# Side Chains at the Interface of a Minibinder and an HPt Domain

The target is an HPt domain-containing protein from Pedobacter: MPQPNSYTAPEYEYIDLSYIETLSNGDLAFEKEIVEIFIDQILEDLHLLNTNFNEGNFNQLKQSAHYMLPSISILGLENKLKTELEALDTLDAPYKILKKHVHTITMVCQKARKEAISLVHTL

The starting binder is an 85-residue minibinder: MLTREETLALAREVIADAERGDLVAFQARGSRLVRGARGLDLATQRALADRFDELRKEAPDGEPPRMRFIKRGLYRRLRKVVEAR

This is the structural model for those sequences.
Amino acid sequence: MPQPNSYTAPEYEYIDLSYIETLSNGDLAFEKEIVEIFIDQILEDLHLLNTNFNEGNFNQLKQSAHYMLPSISILGLENKLKTELEALDTLDAPYKILKKHVHTITMVCQKARKEAISLVHTL
Amino acid sequence: MLTREETLALAREVIADAERGDLVAFQARGSRLVRGARGLDLATQRALADRFDELRKEAPDGEPPRMRFIKRGLYRRLRKVVEAR
């Protein structure tokens, strides 16, 4: 039996499918298309975020974090990244803490992307 | 296959879906739009991509992040149609 169809069990550590499953009402083609878009978009989001951080463009880093919210939201990652995204949105942390937050966002999103790739194969 | 006129009419419907906040209709009709666009001339494909680039840039205050995600996604798909030429 494929692992979860319309409602995720705890087997996904990072992504939360409850929103898109509620929205799709069982339309797996819809869910697959959304997940495929996420897989591509999150790479661009992470590239922009890390480029701006590495170049020291902290006002643009703030904009990059805000720009990521759509991707973060569609597969429910905001529950895992709320602290990090708020810190980047307000620039309300010392540099060392911002660096840690960027690394956490990157790690979580990369792991979520791997889960999303696995999910696409079940849909 | 959709004609140019039918594709442009579909594009207007997709824009209206976004204005109403209807994510399901936007995604479904957007997918039909992308498929129809593959059969059109390059100039029309570029015009569609440009139109939806402008749509995603119009981010009304308070627009849900999820609607912004879907609008960005449609633009990306239309750009890929252009880039496949």

The site is largely helical. Target Phe30, Ile37, Phe38, Pro70 and Ile74 form a nonpolar surface, bordered by the acids Glu33, Asp40 and Glu44. The binder meets it with helix 4, assisted by helix 2.

All structures and outcomes here are computed rather than measured, and real binding may differ. Each candidate carries one or two swaps made in the best design so far, the incumbent.

## The central face of helix 4

Swapping binder phenylalanine 69 to alanine gives what is predicted to be a far poorer binder than the incumbent. The ring lies among target Ile37, Phe38, Gln41, Pro70, Ser71 and Ile74. With only a methyl group there, the binder cannot be placed reliably, which suggests that Phe69 is an anchor. The starting design stays.

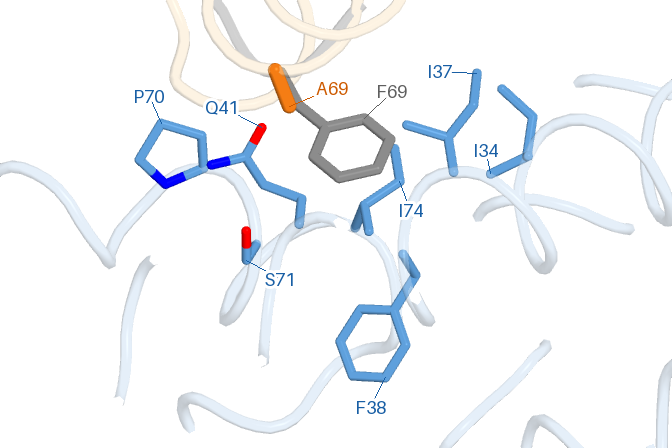
Phenylalanine 69 (gray) to alanine (orange), laid onto the earlier pose, with target residues including Ile37, Phe38 and Pro70 in blue. In every panel, a dashed line is a polar contact in that particular model; the text follows the consensus of the predictions, so the two can differ.

With binder arginine 76 changed to asparagine, the modelled interaction keeps about the strength of the incumbent. A salt bridge to target Glu44 gives way to a glancing contact with Gln41, so that ion pair appears to contribute little. Arg76 is retained.

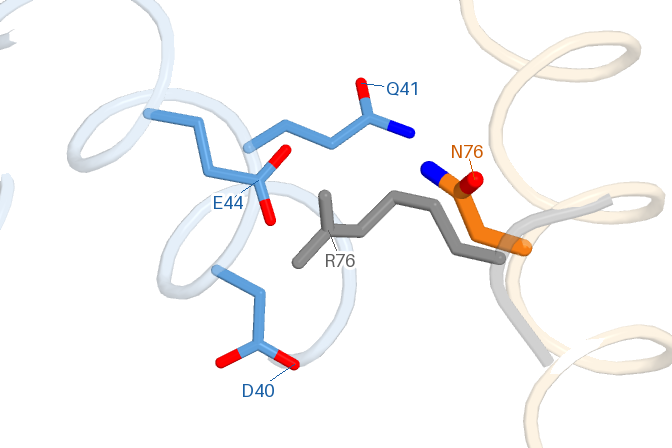
Arginine 76 to asparagine, beside target Asp40, Gln41 and Glu44.

Changing glycine 73 to alanine is expected to make the binder far more potent at binding the target. Glycine only grazes target Ile37, whereas alanine rests against Phe30 and Ile34. Binder Ile70 also reaches target Phe30, and binder Arg76 pairs with target Glu36. The methyl group probably fills a small gap while steadying the helix. This candidate becomes the incumbent.

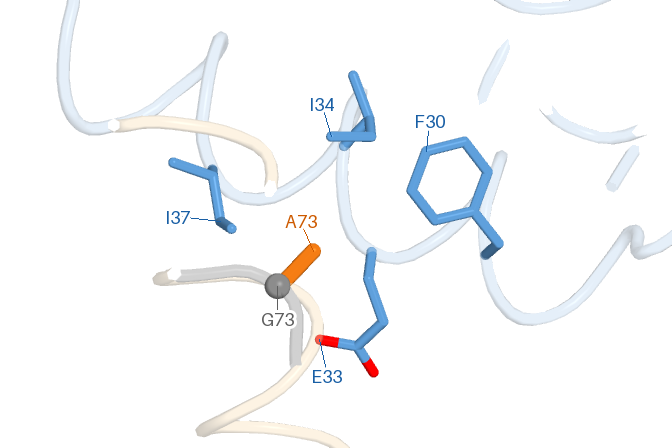
Glycine 73 to alanine, with the old binder laid onto the new pose near target Phe30, Glu33, Ile34 and Ile37.

With arginine 72 changed to glutamate, the binder plausibly binds better, according to the prediction. Both side chains lie against target Ile37, though glutamate gives up a hydrogen bond to target Gln41. Binder Arg76 trades target Glu33 and Glu36 for Asp40, and binder Phe69 loses touch with target Ile34. An acid one turn from Arg76 may help orient it, but the contacts do not clearly explain the gain. Glu72 is carried forward.

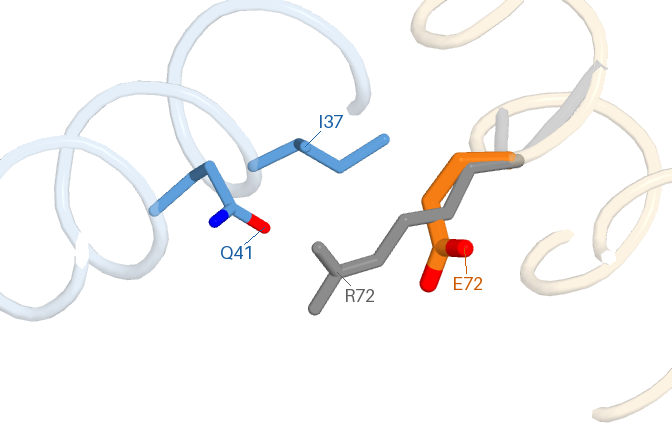
Arginine 72 to glutamate, beside target Ile37 and Gln41.

## The flanks of the nonpolar surface

Adding two swaps to the binder, arginine 56 to glutamine and arginine 66 to glutamate, should leave predicted binding about the same. Position 56, on helix 3, has no lasting target contact in either form. Binder Glu66 still lies against target Tyr19, Ser73 and Ile74, but lacks arginine's salt bridge to target Glu78 and its hydrogen bond to the Ser73 backbone. Those polar links seem dispensable, at least in this pairing. Neither swap is kept.

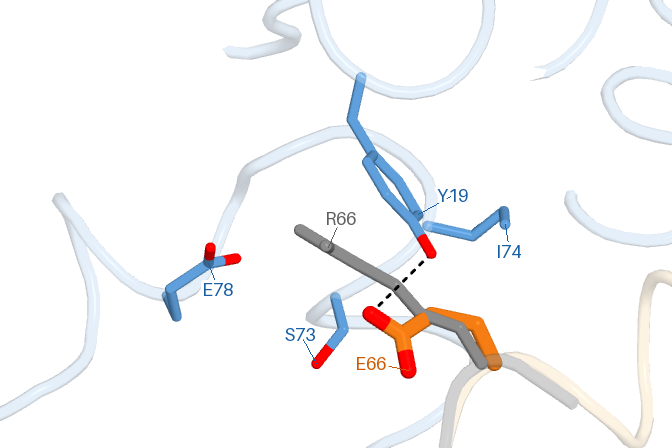
Arginine 66 to glutamate, among target Tyr19, Ser73, Ile74 and Glu78.

Swapping binder glutamine 27 to arginine and isoleucine 70 to leucine gives what is predicted to be a better binder than the incumbent. Both positions touch target Leu23 and Phe30 before and after. Binder Arg27 adds contact with target Ser24, hydrogen bonds to the backbone of target Leu23 and Ser24, and a salt bridge to Asp27 in the adjoining target loop. A guanidinium group suits such a cluster of oxygen atoms, although the gain cannot be assigned to either swap alone. Both enter the incumbent.

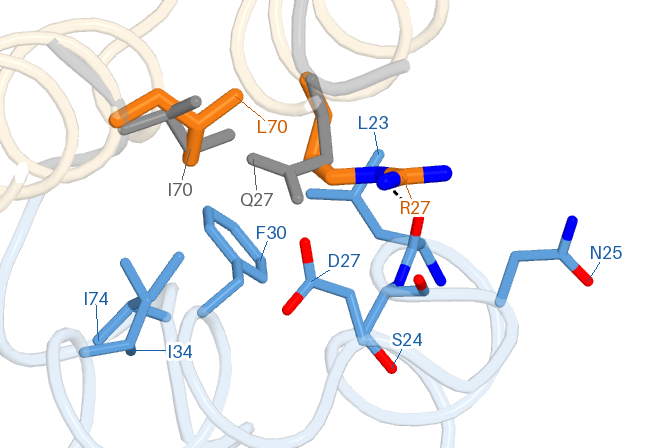
Glutamine 27 to arginine and isoleucine 70 to leucine, near target Leu23, Ser24, Asp27 and Phe30.

When binder arginine 77 is changed to asparagine, the modelled interaction loses much of its strength. Arginine extends along target Phe30 and Glu33 and pairs with Asp27, while asparagine offers only a hydrogen bond to Glu33. Binder Ser31 also loses its hydrogen bond to target Asp27, and binder Arg68 lets go of target Tyr67. Length and positive charge probably both matter, and Arg77 stays.

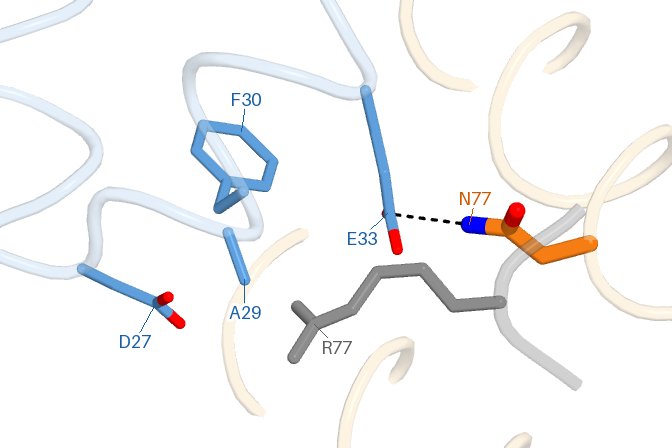
Arginine 77 to asparagine, beside target Asp27, Ala29, Phe30 and Glu33.

## The packing positions of helix 4

Changing proline 65 to arginine together with phenylalanine 69 to aspartate is expected to render the binder far less potent at binding. In the incumbent, Pro65 sits against target Leu69 and Pro70, and binder Phe69 occupies the nonpolar centre. The candidate has no dependable binding position. A carboxylate in place of the ring is a likely cause, but the pair does not separate the two effects. Both swaps are dropped.

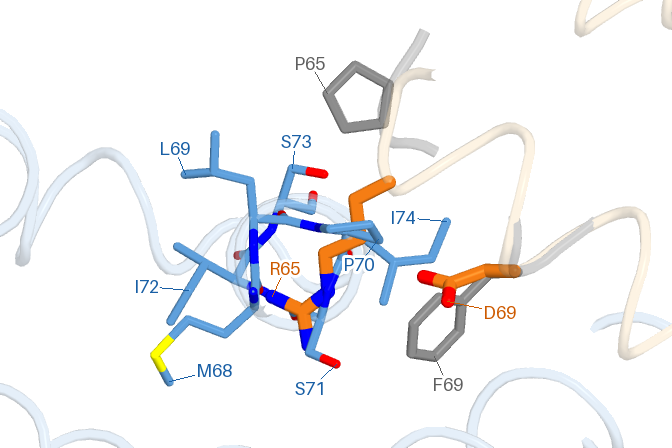
Proline 65 to arginine and phenylalanine 69 to aspartate, laid onto the earlier pose near target Leu69, Pro70, Ser71 and Ile74.

With alanine 73 changed to leucine, the binder is computed to bind far worse. Alanine fits against target Phe30, Glu33 and Ile34; leucine keeps only Phe30 of these and reaches Ile37. Further along the helix, binder Arg66 and Arg68 lose their packing with target Ile74 and Tyr67, respectively. The larger side chain may wedge the helix out of position. Ala73 remains.

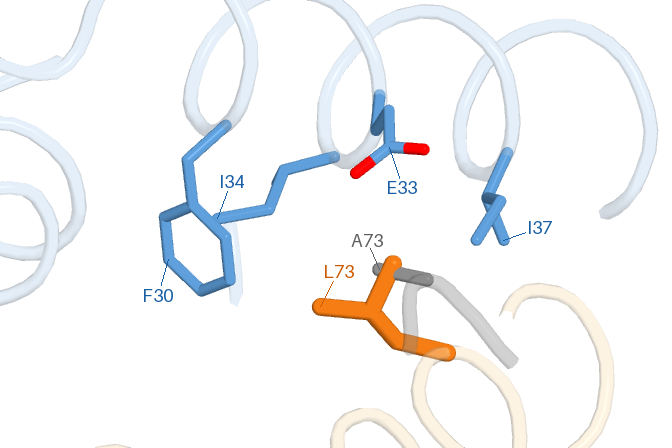
Alanine 73 to leucine, among target Phe30, Glu33, Ile34 and Ile37.

## Helix 2 and the target's acidic rim

Introducing arginine 27 to leucine and arginine 77 to tyrosine into the binder should make predicted binding much weaker. Leucine still touches target Leu23, Ser24 and Phe30, but its side chain cannot form hydrogen bonds. Tyrosine lies against target Asp27, Ala29 and Phe30 and hydrogen-bonds to Asp27. Neither position now offers that aspartate a positive charge, and new packing elsewhere apparently fails to compensate. The incumbent keeps both arginines.

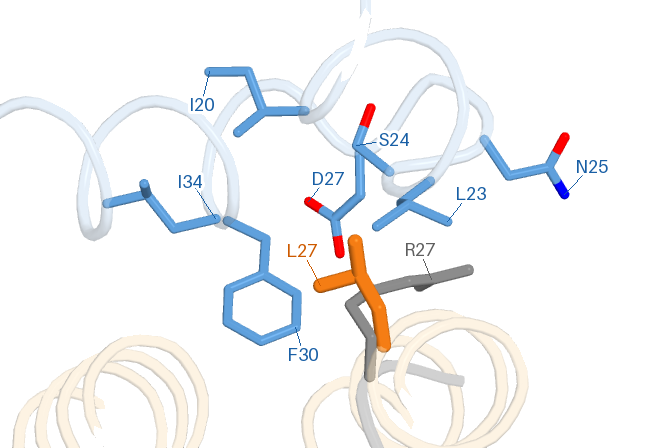
Arginine 27 to leucine, near target Leu23, Ser24, Asp27 and Phe30.

Swapping binder leucine 23 to phenylalanine yields a poorer predicted binder than the incumbent. Either side chain merely brushes target Tyr19 and Leu23, so the local contacts do not explain the result. Binder Arg76 and Arg77 gain polar contacts while binder Arg27, Ser31 and Arg68 lose hydrogen bonds, perhaps because the ring shifts how the helices sit. The swap is set aside.

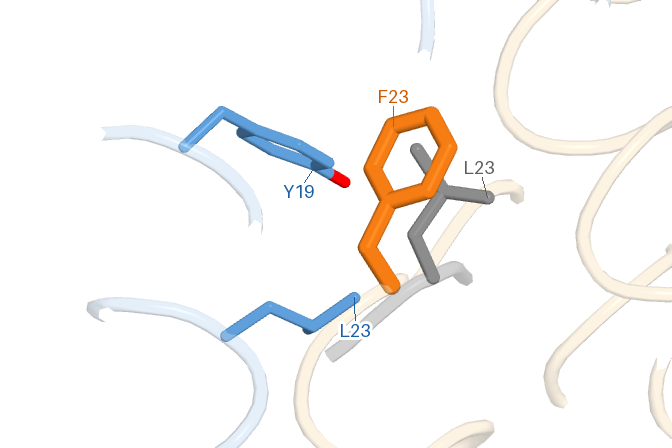
Binder leucine 23 to phenylalanine, beside target Tyr19 and Leu23.

With binder lysine 80 changed to glutamate, the modelled interaction loses a great deal of strength against the incumbent. Lysine forms salt bridges with target Glu33 and Glu36, whereas glutamate brings a like charge close to Glu33. Links to target Asp27 and Tyr67 are lost as well. Repulsion at the acidic rim is the simplest reading, and Lys80 stays.

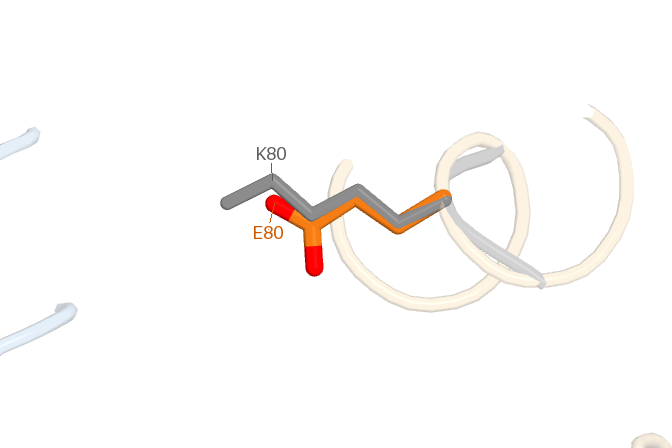
Lysine 80 to glutamate, with the old binder laid onto the new pose and no target residue near enough to be drawn.

## Helix 4 from Pro65 to Ala73

Changing phenylalanine 69 to aspartate on its own is expected to leave the binder far less potent at binding. The incumbent's ring touches target Ile34, Ile37, Phe38, Gln41, Pro70, Ser71 and Ile74, and without it no reliable complex emerges. This swap therefore suffices for a large loss even with binder Pro65 intact. Since alanine fares similarly, the missing nonpolar bulk is probably the common cause. Phe69 is retained.

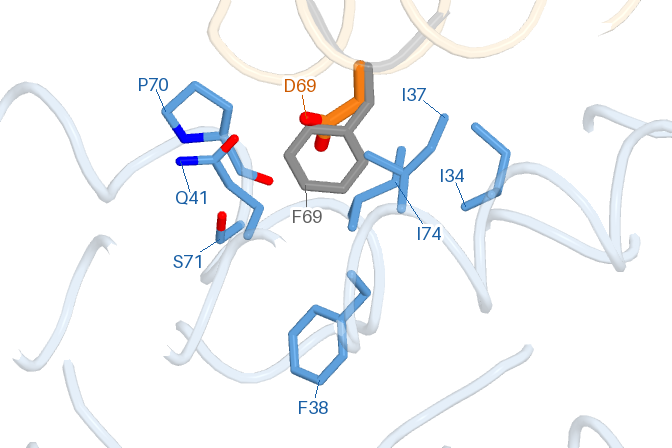
Phenylalanine 69 to aspartate, laid onto the earlier pose among target Ile34, Ile37, Phe38, Pro70 and Ile74.

With arginine 66 changed to glutamine and alanine 73 to leucine, the binder is predicted to bind far worse. In the incumbent, the arginine reaches target Tyr19, Ser73, Ile74 and Glu78, and the alanine meets target Phe30, Glu33 and Ile34. The candidate's placement is too uncertain to assign new contacts. Binder Leu73 is already damaging alone, so little can be concluded about Gln66. Neither is adopted.

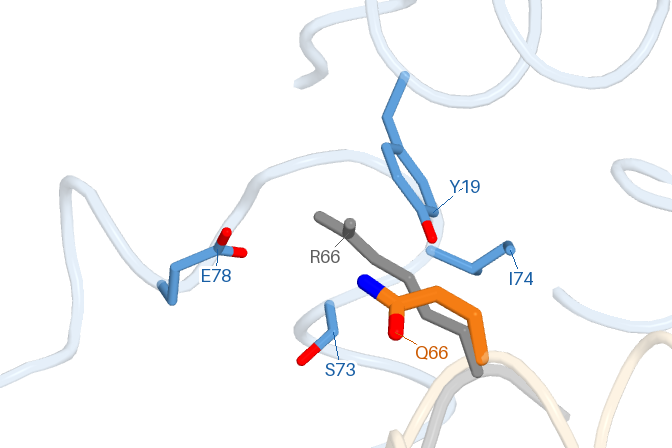
Arginine 66 to glutamine, with target Tyr19, Ser73, Ile74 and Glu78.

Adding the swaps proline 65 to tryptophan and arginine 68 to phenylalanine to the binder should greatly weaken computed binding. Tryptophan leaves target Leu69 and spreads over Tyr19, Pro70, Ser73 and Ile74. Phenylalanine finds no steady partner, whereas arginine touched target Tyr67 and Pro70 and hydrogen-bonded to the Tyr67 backbone. Binder Arg66 loses its hydrogen bond to target Ser73, and binder Arg27 its salt bridge to target Asp27. The rings together may displace the binder, and both are discarded.

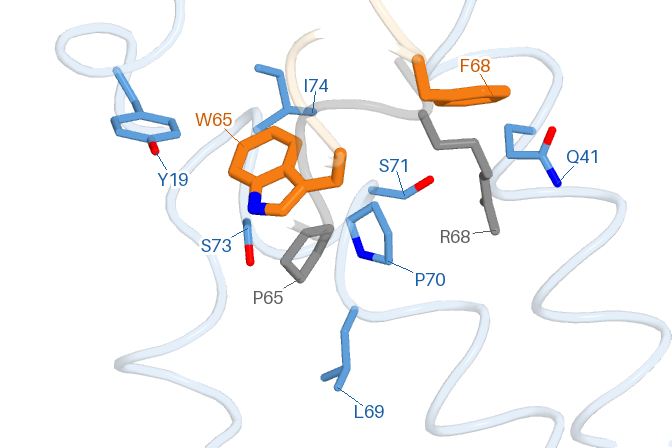
Proline 65 to tryptophan and arginine 68 to phenylalanine, near target Tyr19, Leu69, Pro70, Ser73 and Ile74.

Swapping binder leucine 70 to tyrosine produces a far poorer binder in the model. Tyrosine retains leucine's contacts with target Leu23 and Phe30 and adds Ile74. However, binder Arg27 and Arg66 lose their hydrogen bonds to the backbone of target Leu23 and Ser73, respectively. A space that accepts leucine or isoleucine may be too tight or too nonpolar for a phenol ring. Leu70 stays.

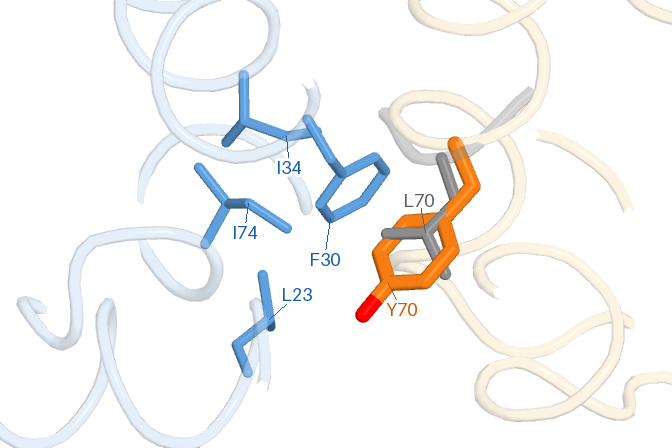
Leucine 70 to tyrosine, among target Leu23, Phe30, Ile34 and Ile74.

When binder alanine 73 is changed to isoleucine, the predicted interaction falls far below the incumbent's strength. Isoleucine touches target Ile34 and Ile37 but gives up Phe30 and Glu33, and binder Arg27 loses its hold on target Ser24. Taken with glycine and leucine, this suggests a space that rewards a methyl group and cannot take a large branched chain. Ala73 is kept.

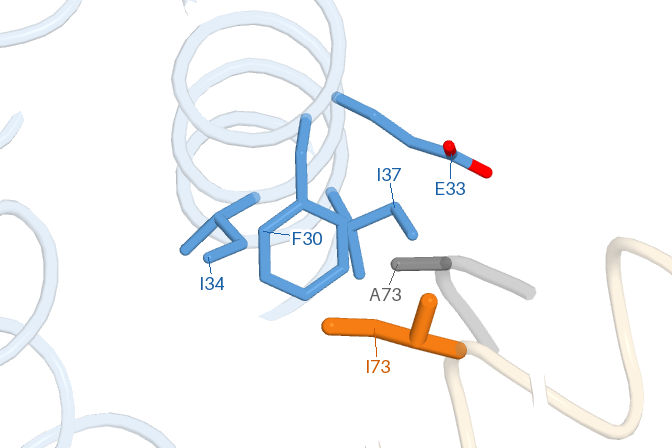
Alanine 73 to isoleucine, among target Phe30, Glu33, Ile34 and Ile37.

Changing arginine 68 to methionine is expected to leave the binder about equally potent at binding. Methionine maintains contact with target Pro70 but gives up both packing and hydrogen bonding with target Tyr67. The Tyr67 link thus appears optional, and its loss in earlier candidates was probably more symptom than cause. The incumbent stands.

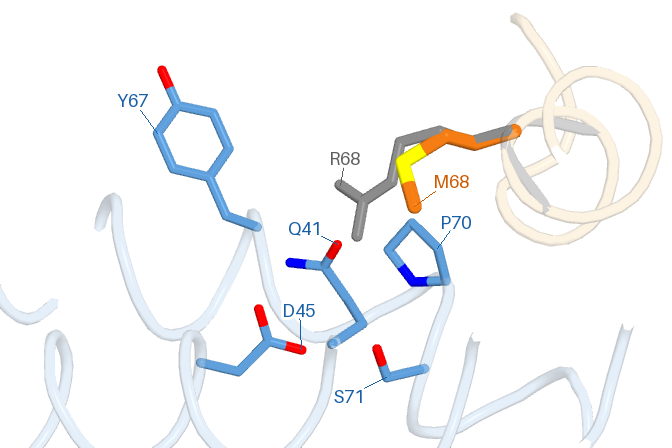
Arginine 68 to methionine, near target Gln41, Asp45, Tyr67, Pro70 and Ser71.

## The whole interface

The best design combines glutamine 27 to arginine, isoleucine 70 to leucine, arginine 72 to glutamate and glycine 73 to alanine. It is predicted to bind far better than the start, and its interface is modelled with confidence.

Its sequence is: MLTREETLALAREVIADAERGDLVAFRARGSRLVRGARGLDLATQRALADRFDELRKEAPDGEPPRMRFLKEALYRRLRKVVEAR

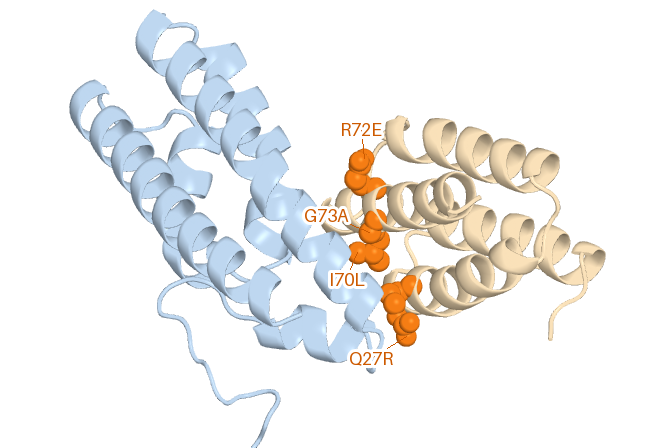
The final complex, with the target in pale blue, the binder in pale orange and the side chains that differ from the start as orange spheres.

The predictions favor a closely fitted nonpolar centre on helix 4. Binder Phe69 supplies a large ring among target Ile37, Phe38, Pro70 and Ile74. Binder position 73 does best with alanine against target Phe30 and Ile34, and position 70 suits an aliphatic chain against target Leu23 and Phe30.

Around that centre, they favor long, positive side chains: binder Arg27 and Arg77 toward target Asp27, and binder Lys80 toward target Glu33 and Glu36. The preference is local, since binder position 72 does better with glutamate than arginine, and positions 66, 68 and 76 can each lose arginine at little predicted cost.

The changes to avoid in the binder are a small or acidic residue at 69, bulk at 73, aromatic rings at 23 or 70 or at 65 and 68 together, and loss of the positive charges facing target Asp27 and Glu33.